# Substitutions in a minibinder against a mannose-6-phosphate isomerase type II C-terminal domain-containing protein

Target, from Pseudomonadota: MKHDTTIRQNDAGMLRPNDVFLRDTRPWGHFDSLALGSRFQVKSIVVNPGAKLSLQSHVHRAEHWIVVEGTATVTIDQTETLVAENQWVYIPLGAKHRLANDGKVPLQLIEVQTGAYLGEDDIQRYEDIYDRA

Starting binder, 64 residues: SEEEEERLAAKIRRAARELIRLIREMAASGEYPFNGGGDSELAREFRKVVRELVKLFKEFRRMR

Co-folded model of the target and the binder:
Amino acid sequence: MKHDTTIRQNDAGMLRPNDVFLRDTRPWGHFDSLALGSRFQVKSIVVNPGAKLSLQSHVHRAEHWIVVEGTATVTIDQTETLVAENQWVYIPLGAKHRLANDGKVPLQLIEVQTGAYLGEDDIQRYEDIYDRA
Amino acid sequence: SEEEEERLAAKIRRAARELIRLIREMAASGEYPFNGGGDSELAREFRKVVRELVKLFKEFRRMR
Repeated sequence: MKHDTTIRQNDAGMLRPNDVFLRDTRPWGHFDSLALGSRFQVKSIVVNPGAKLSLQSHVHRAEHWIVVEGTATVTIDQTETLVAENQWVYIPLGAKHRLANDGKVPLQLIEVQTGAYLGEDDIQRYEDIYDRA
Repeated sequence: SEEEEERLAAKIRRAARELIRLIREMAASGEYPFNGGGDSELAREFRKVVRELVKLFKEFRRMR
């Protein structure tokens, strides 16, 4: 086993050794965690053409999505918008939201999470698109 | 090369920290969230950092 998640708080926002370029592969694409601090996390998210994530919400964090390439179809509560390259959108704490790629090229975006708790278990899903055992 | 990837990754981390700093400052002043408008100094800095991050990510992606 490599080693524990670092528990050290760092005002400078230094990356923890285990977070750099850690890739998590999902049926819709993948994400990499690029920075983790006590109250923020930065991810790169790639969504395959035609794929989408589940409609979801978080109770401890807000999210900021910045599109690097492609066009995101973004649902926030009952509103759907397109977010293009170099544009961004804010996902308030508690809001139901979904990221989708209705395009023909990979969608890449930067997600900046802010809040007091950034664990991956802070998620409520409202759609069971990728029910996996 | 590995050295270039590490340099670019460091630039990305610095830009991301700057973006987070700007988000916090703009939220404290009531300017965040915003839809890309506005002409305050913080809003202009925010847009500049966003453009820098997009450029850096495109460069980083090309090297991988």

The site is a sheet of target strands presenting hydrophobic residues such as Leu34, Phe40, Ile66, Trp88, Ile110 and Val112, along with His64 and a loop bearing Phe21. The binder covers it with two helices and their connecting loop. All structures and binding effects described here are inferred by computation, not observed. Each variant is compared with the working design, the best one up to that point.

## Phe57Leu and Arg61Ser

In the binder's second helix, Phe57 lies against target Leu34, Ser44, Val68, Gln108 and Ile110, while Arg61 forms a salt bridge with target Glu69 and a hydrogen bond with Gln108. Shortening both is predicted to be harmful. The variant has no reliable placement, perhaps because leucine underfills the ring's space, although the two effects cannot be separated.

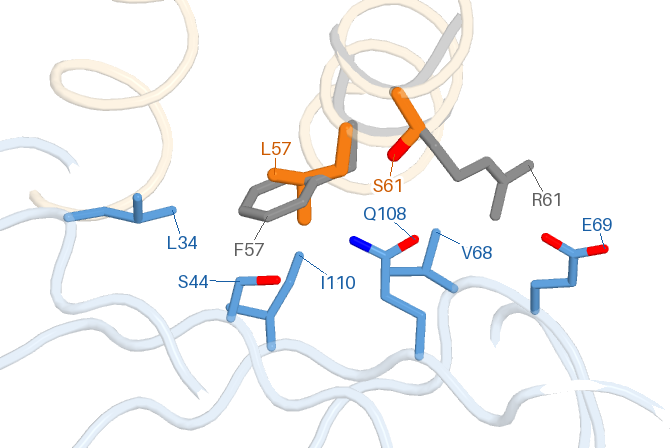
Phe57Leu and Arg61Ser overlaid on the earlier pose near target Leu34, Val68 and Glu69, with old side chains gray, new ones orange and target residues blue. Here and below, any dashes link polar atoms that lie close in one sampled model; a bond that most other predictions lack is treated as absent in the text.

## Ala16Lys and Lys58Asp

Ala16, in the binder's first helix, meets target Val42; Lys58, in the second, touches target Val68 and pairs with Glu85. The substitutions are predicted to be harmful, leaving the binding mode uncertain. Lysine may crowd a nonpolar spot, or aspartate may repel nearby target glutamates.

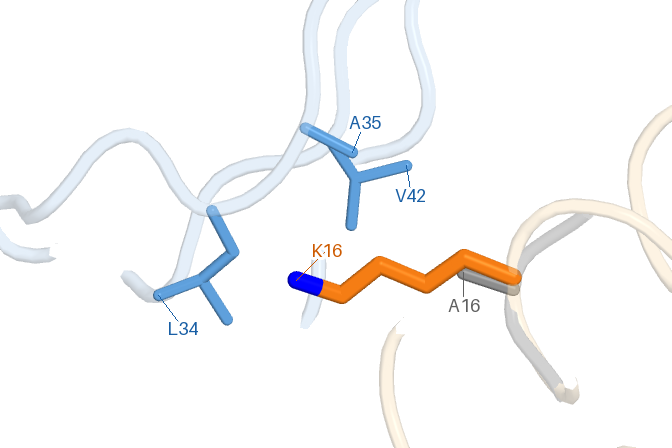
Ala16Lys overlaid on the earlier pose near target Leu34, Ala35 and Val42.

## Gly36Leu

Gly36, in the binder's loop, grazes target Trp88. Leucine here is predicted to be harmful, and no dependable complex emerges. A branched, purely nonpolar side chain may suit this stretch of loop poorly.

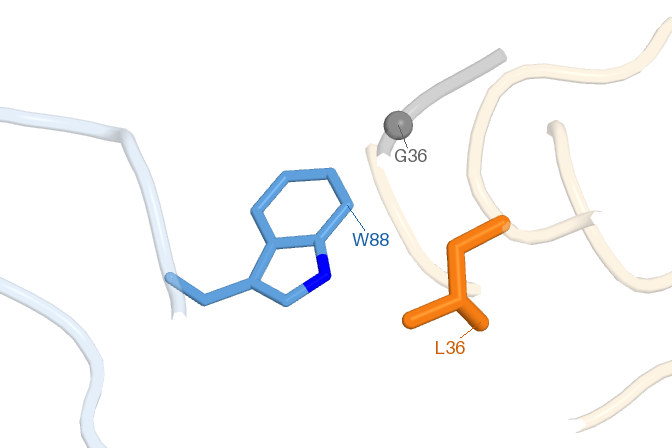
Gly36Leu overlaid on the earlier pose beside target Trp88.

## Tyr32His

The binder's loop residue Tyr32 hydrogen-bonds to target His64 and rests against both it and Tyr90. The prediction for histidine is harmful, with the binder's position unresolved. The smaller ring probably lacks tyrosine's reach and contact surface.

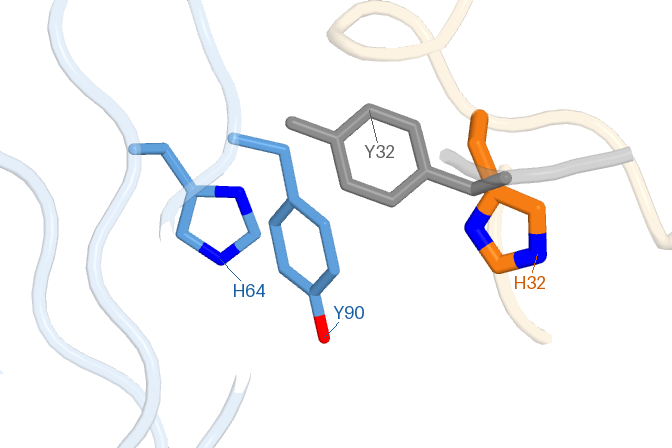
Tyr32His with target His64 and Tyr90.

## Arg13Leu and Phe60Leu

Binder Arg13, in the first helix, touches target Leu15, and Phe60, in the second, touches target Phe21. Two leucines are predicted to be harmless, but bring no gain and are not kept. Leu13 meets target Val20 and Ala35, while Leu60 retains Phe21, suggesting that this contact does not require an aromatic ring.

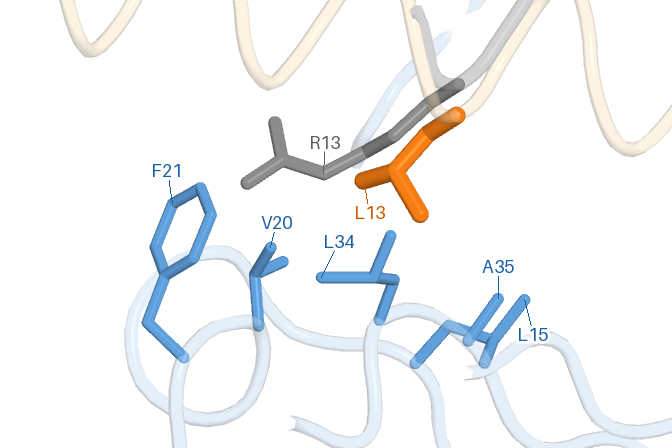
Arg13Leu with target Leu15, Val20, Phe21 and Ala35.

## Tyr32Leu and Arg61Tyr

These substitutions replace the binder's Tyr32, which engages target His64 and Tyr90, and Arg61, which bonds to target Glu69 and Gln108. Together they are predicted to be harmful. No clear pose results; the missing tyrosine ring is a plausible cause, given Tyr32His, but the change at 61 may contribute.

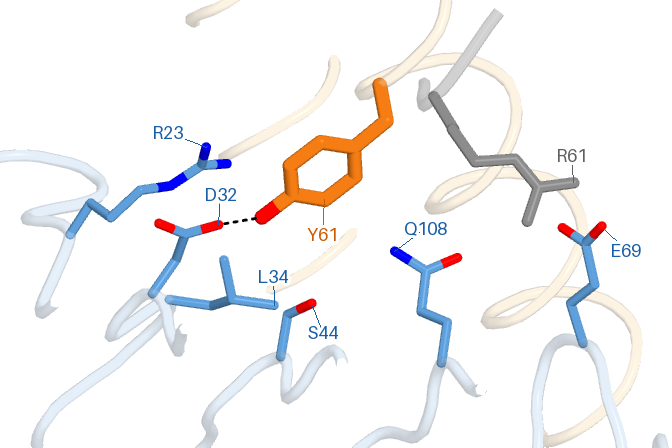
Arg61Tyr with target Arg23, Glu69 and Gln108.

## Gly36Asn and Val50Ser

Binder Gly36 skims target Trp88, and Val50, in the second helix, sits against target Ile66 and Trp88. This pair is predicted to be helpful and enters the working design.

Asn36 lies against target Gln87 and hydrogen-bonds to the Trp88 backbone, while Ser50 only brushes Ile66. The binder shifts, bringing its Phe46 onto target Ile66. Binder Lys58 loses its salt bridge, and Arg61 gives up both polar bonds and approaches the like-charged target Arg23, so those bonds appear dispensable. Asparagine's amide offers a bond that leucine's side chain cannot, which may explain the gain, though Ser50 could share the credit.

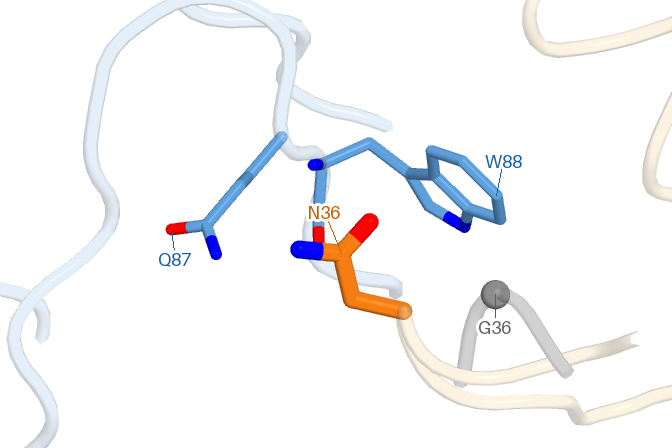
Gly36Asn with target Gln87 and Trp88.

## Tyr32His and Phe46Leu

In the working design, binder Tyr32 leans on target Tyr90, and Phe46, in the second helix, spans target Ile66 and Trp88. Replacing both rings is predicted to be very harmful. The variant finds no trustworthy pose, possibly because leucine's smaller surface compounds the cost already seen with histidine.

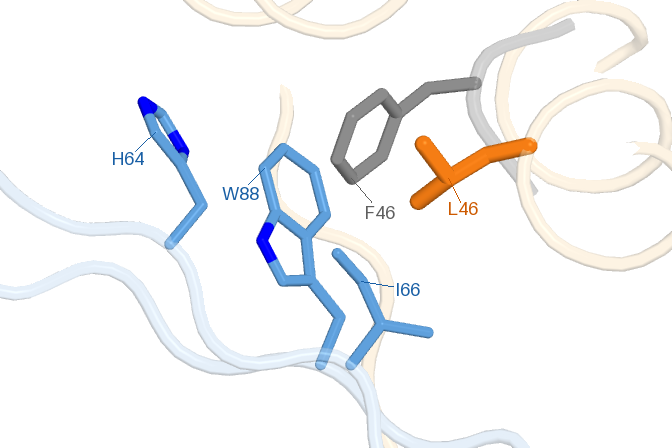
Phe46Leu with target His64, Ile66 and Trp88.

## Phe46Asp

Here the binder's Phe46, in contact with target Ile66 and Trp88, becomes acidic. The change is predicted to be harmful. Asp46 hydrogen-bonds to target His64 and Trp88 and still touches Trp88, but leaves Ile66. As the pose moves, binder Leu19, Ile23 and Phe57 gain contacts, and Ala16 parts from target Val42. The new bonds probably fail to repay burying a charge and losing nonpolar packing.

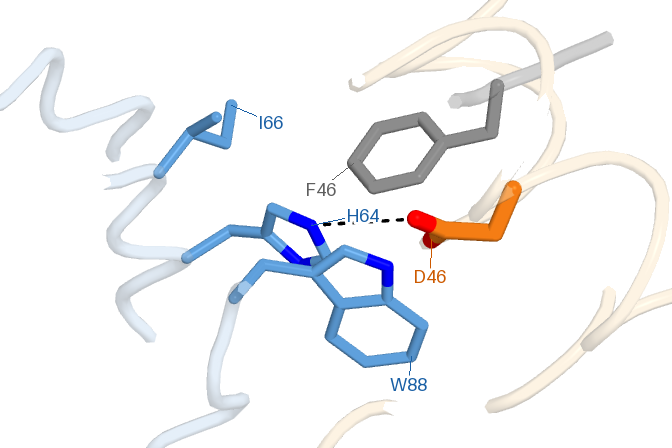
Phe46Asp with target His64, Ile66 and Trp88.

## Ile12Tyr

Ile12, in the binder's first helix, has no persistent target contact. Tyrosine is predicted to be strongly harmful, and the complex becomes ill-defined. Lost contacts do not explain this; the larger ring may simply lack room.

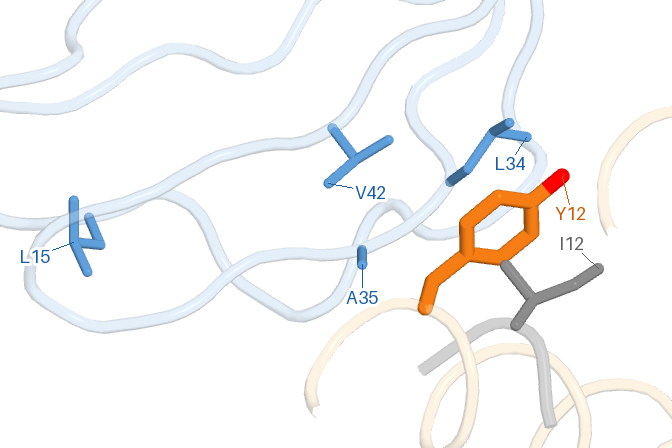
Ile12Tyr with target Leu15, Leu34, Ala35 and Val42.

## Arg24Tyr

Binder Arg24, in the first helix, lies near the like-charged target Arg39. Tyrosine is predicted to be harmless, without improvement, and Arg24 stays. The ring lightly touches target Arg39 and Thr114, and binder Glu6 reaches target Pro17. The repulsion apparently costs little, perhaps because solvent screens it.

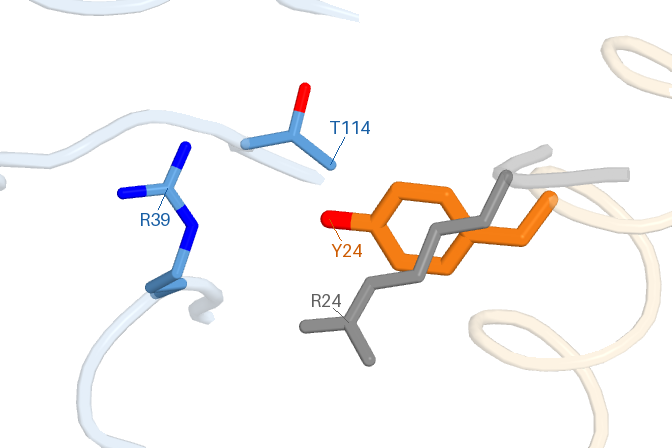
Arg24Tyr with target Arg39 and Thr114.

## Arg13Tyr and Ile23Thr

Along the binder's first helix, Arg13 contacts target Leu15, and Ile23 contacts target His64 and Val112. The combination is predicted to be harmful and cannot be placed with confidence. Threonine may be too small and polar beside Val112, or tyrosine may fit badly where leucine was tolerated.

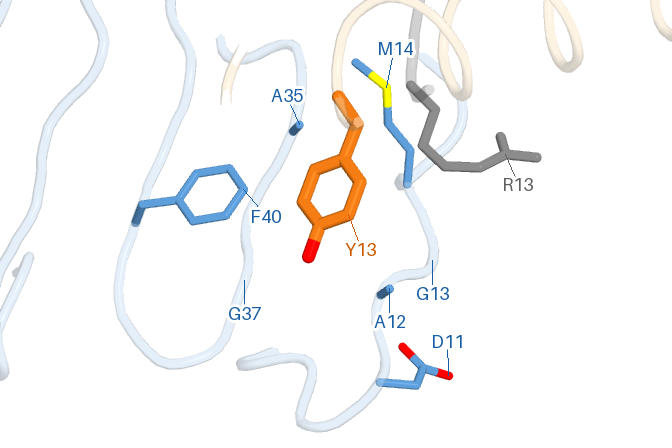
Arg13Tyr with target Met14, Ala35 and Phe40.

## Arg17Ser

Arg17, also in the binder's first helix, makes no lasting contact with the target. Serine is predicted to be harmless, with no benefit, and is not adopted. It likewise stays clear of the target, which probably explains the indifference.

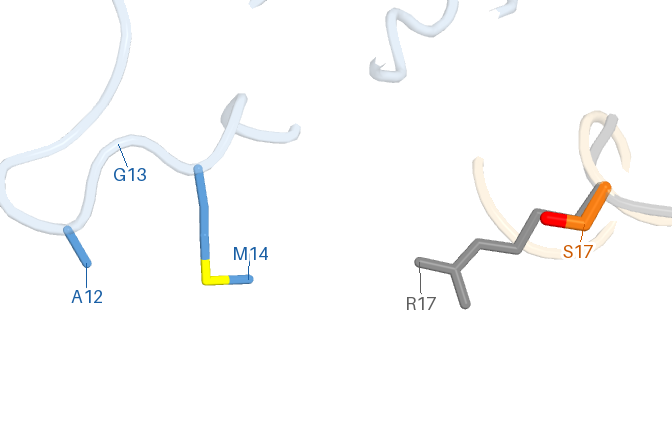
Arg17Ser with target Ala12, Gly13 and Met14.

## Ile23Met and Ala43Ser

Binder Ile23 rests against target His64 and Val112, while Ala43, in the second helix, just reaches target Trp88. The predicted effect is neutral, and the working design is unchanged. Met23 keeps isoleucine's partners and Ser43 has no regular contact, suggesting that position 23 accepts another sizeable hydrophobic side chain.

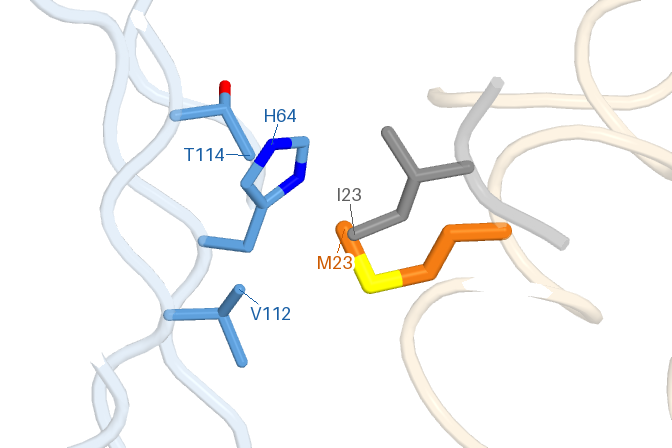
Ile23Met with target His64, Val112 and Thr114.

## Pro33Leu

Pro33, in the binder's loop, sits against target Tyr90. Leucine is predicted to be helpful and is carried forward. It makes no stable target contact itself, but binder Arg51 gains a hydrogen bond to the target's Val68 backbone and a salt bridge with Glu85. Removing proline's backbone constraint may let the helices settle more favorably.

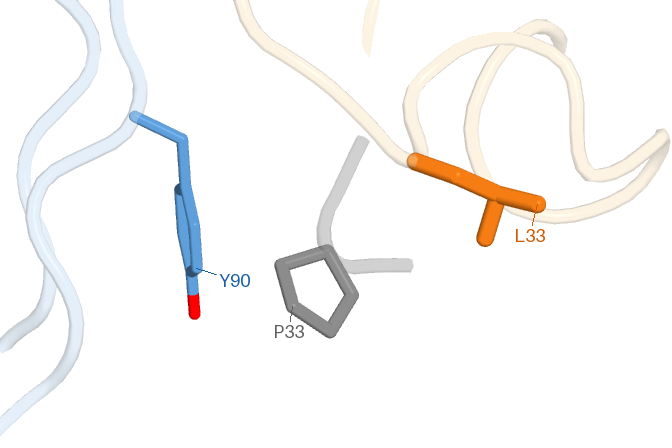
Pro33Leu with target Tyr90.

## Glu6Arg and Phe34Glu

Glu6, early in the binder's first helix, has no sustained target contact, and the loop's Phe34 now only grazes target Trp88. Changing both is predicted to be helpful, so they join the working design. Neither new residue holds a contact, and binder Arg51 loses its salt bridge with target Glu85. The contacts leave the gain unexplained, though glutamate may suit an exposed loop position better than phenylalanine.

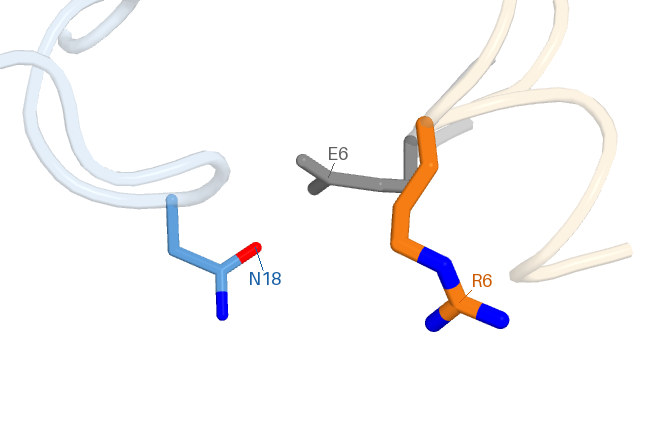
Glu6Arg with target Asn18.

## Phe46Tyr and Arg47Gly

In the binder's second helix, Phe46 covers target Ile66 and Trp88, and Arg47 lies along target Asn86 and Trp88. These substitutions are predicted to be severely harmful.

Tyr46 hydrogen-bonds to target His64 and keeps Trp88 but loses Ile66, while Gly47 scarcely reaches Trp88. The pose shifts: binder Asn35 and Phe57 gain contacts, but Ile12, Ile23 and Tyr32 lose target Phe21, Val112 and Tyr90, respectively. As with aspartate, a bond to His64 may draw position 46 off its nonpolar seat. Glycine could also weaken the helix and uncover Trp88.

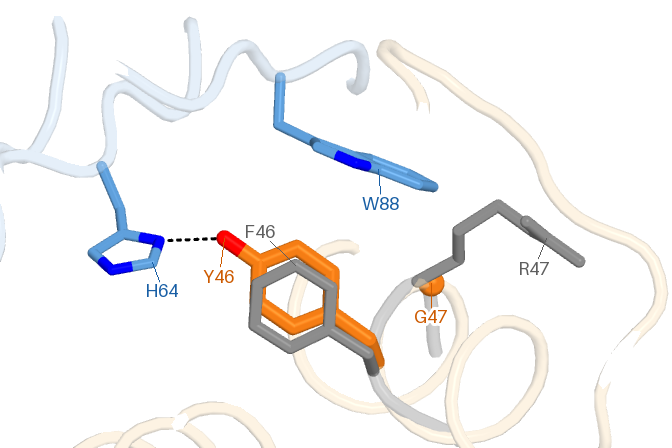
Phe46Tyr and Arg47Gly near target His64 and Trp88, with the old binder overlaid on the new pose.

## Ile20Val and Ile23Leu

In the binder's first helix, Ile20 contacts target Phe40, and Ile23 contacts target His64 and Val112. This pair is predicted to be very helpful and is retained. Both new residues keep the same partners, and binder Arg13 gains target Phe21. Subtly different hydrophobic shapes may seat the helix more closely, but neither substitution is tested alone.

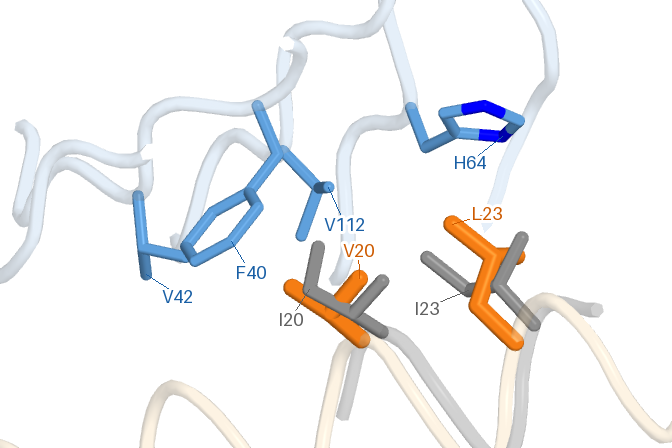
Ile20Val and Ile23Leu with target Phe40, Val42, His64 and Val112.

## The resulting design

The best design carries Glu6Arg, Ile20Val, Ile23Leu, Pro33Leu, Phe34Glu, Gly36Asn and Val50Ser. It is predicted to bind far better than the starting binder, with a confidently modelled interface.

Final binder: SEEEERRLAAKIRRAARELVRLLREMAASGEYLENNGGDSELAREFRKVSRELVKLFKEFRRMR

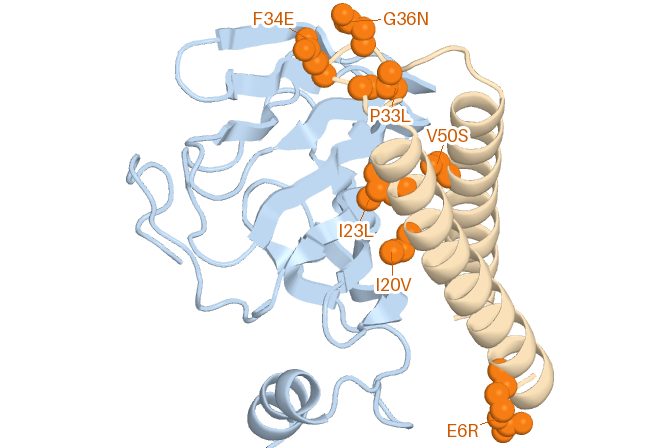
The final complex, with the target pale blue, the binder pale orange and side chains that differ from the start as orange spheres.

## What the target favors

The predictions favor closely fitted hydrophobic side chains across the sheet. In the binder's first helix, Ile12 meets target Phe21 and Leu34, Ala16 meets Val42, Val20 meets Phe40, and Leu23 meets His64 and Val112. In the second, Phe46 covers target Ile66 and Trp88, with Arg47 alongside Trp88. Binder Leu53 and Val54 share target Ile110, while Phe57 spans target Phe21, Asp32, Leu34 and Ser44. Position 60 appears to accept phenylalanine or leucine.

In the binder's loop, the predictions favor Tyr32 against target His64 and leucine over proline at 33. Glu34 and Asn36 also belong to improved variants, though only as members of pairs, and neither is among the final design's main contacts. Salt bridges seem secondary, since the design twice improves while losing them.

The clearest changes to avoid at binder positions are tyrosine at 12, histidine at 32, leucine at 36 and aspartate at 46. Paired results also caution against lysine at 16, threonine at 23, leucine at 57 and glycine at 47. Position 46 is best left as phenylalanine, since both variants that trade its contact with target Ile66 for a hydrogen bond are predicted to be harmful.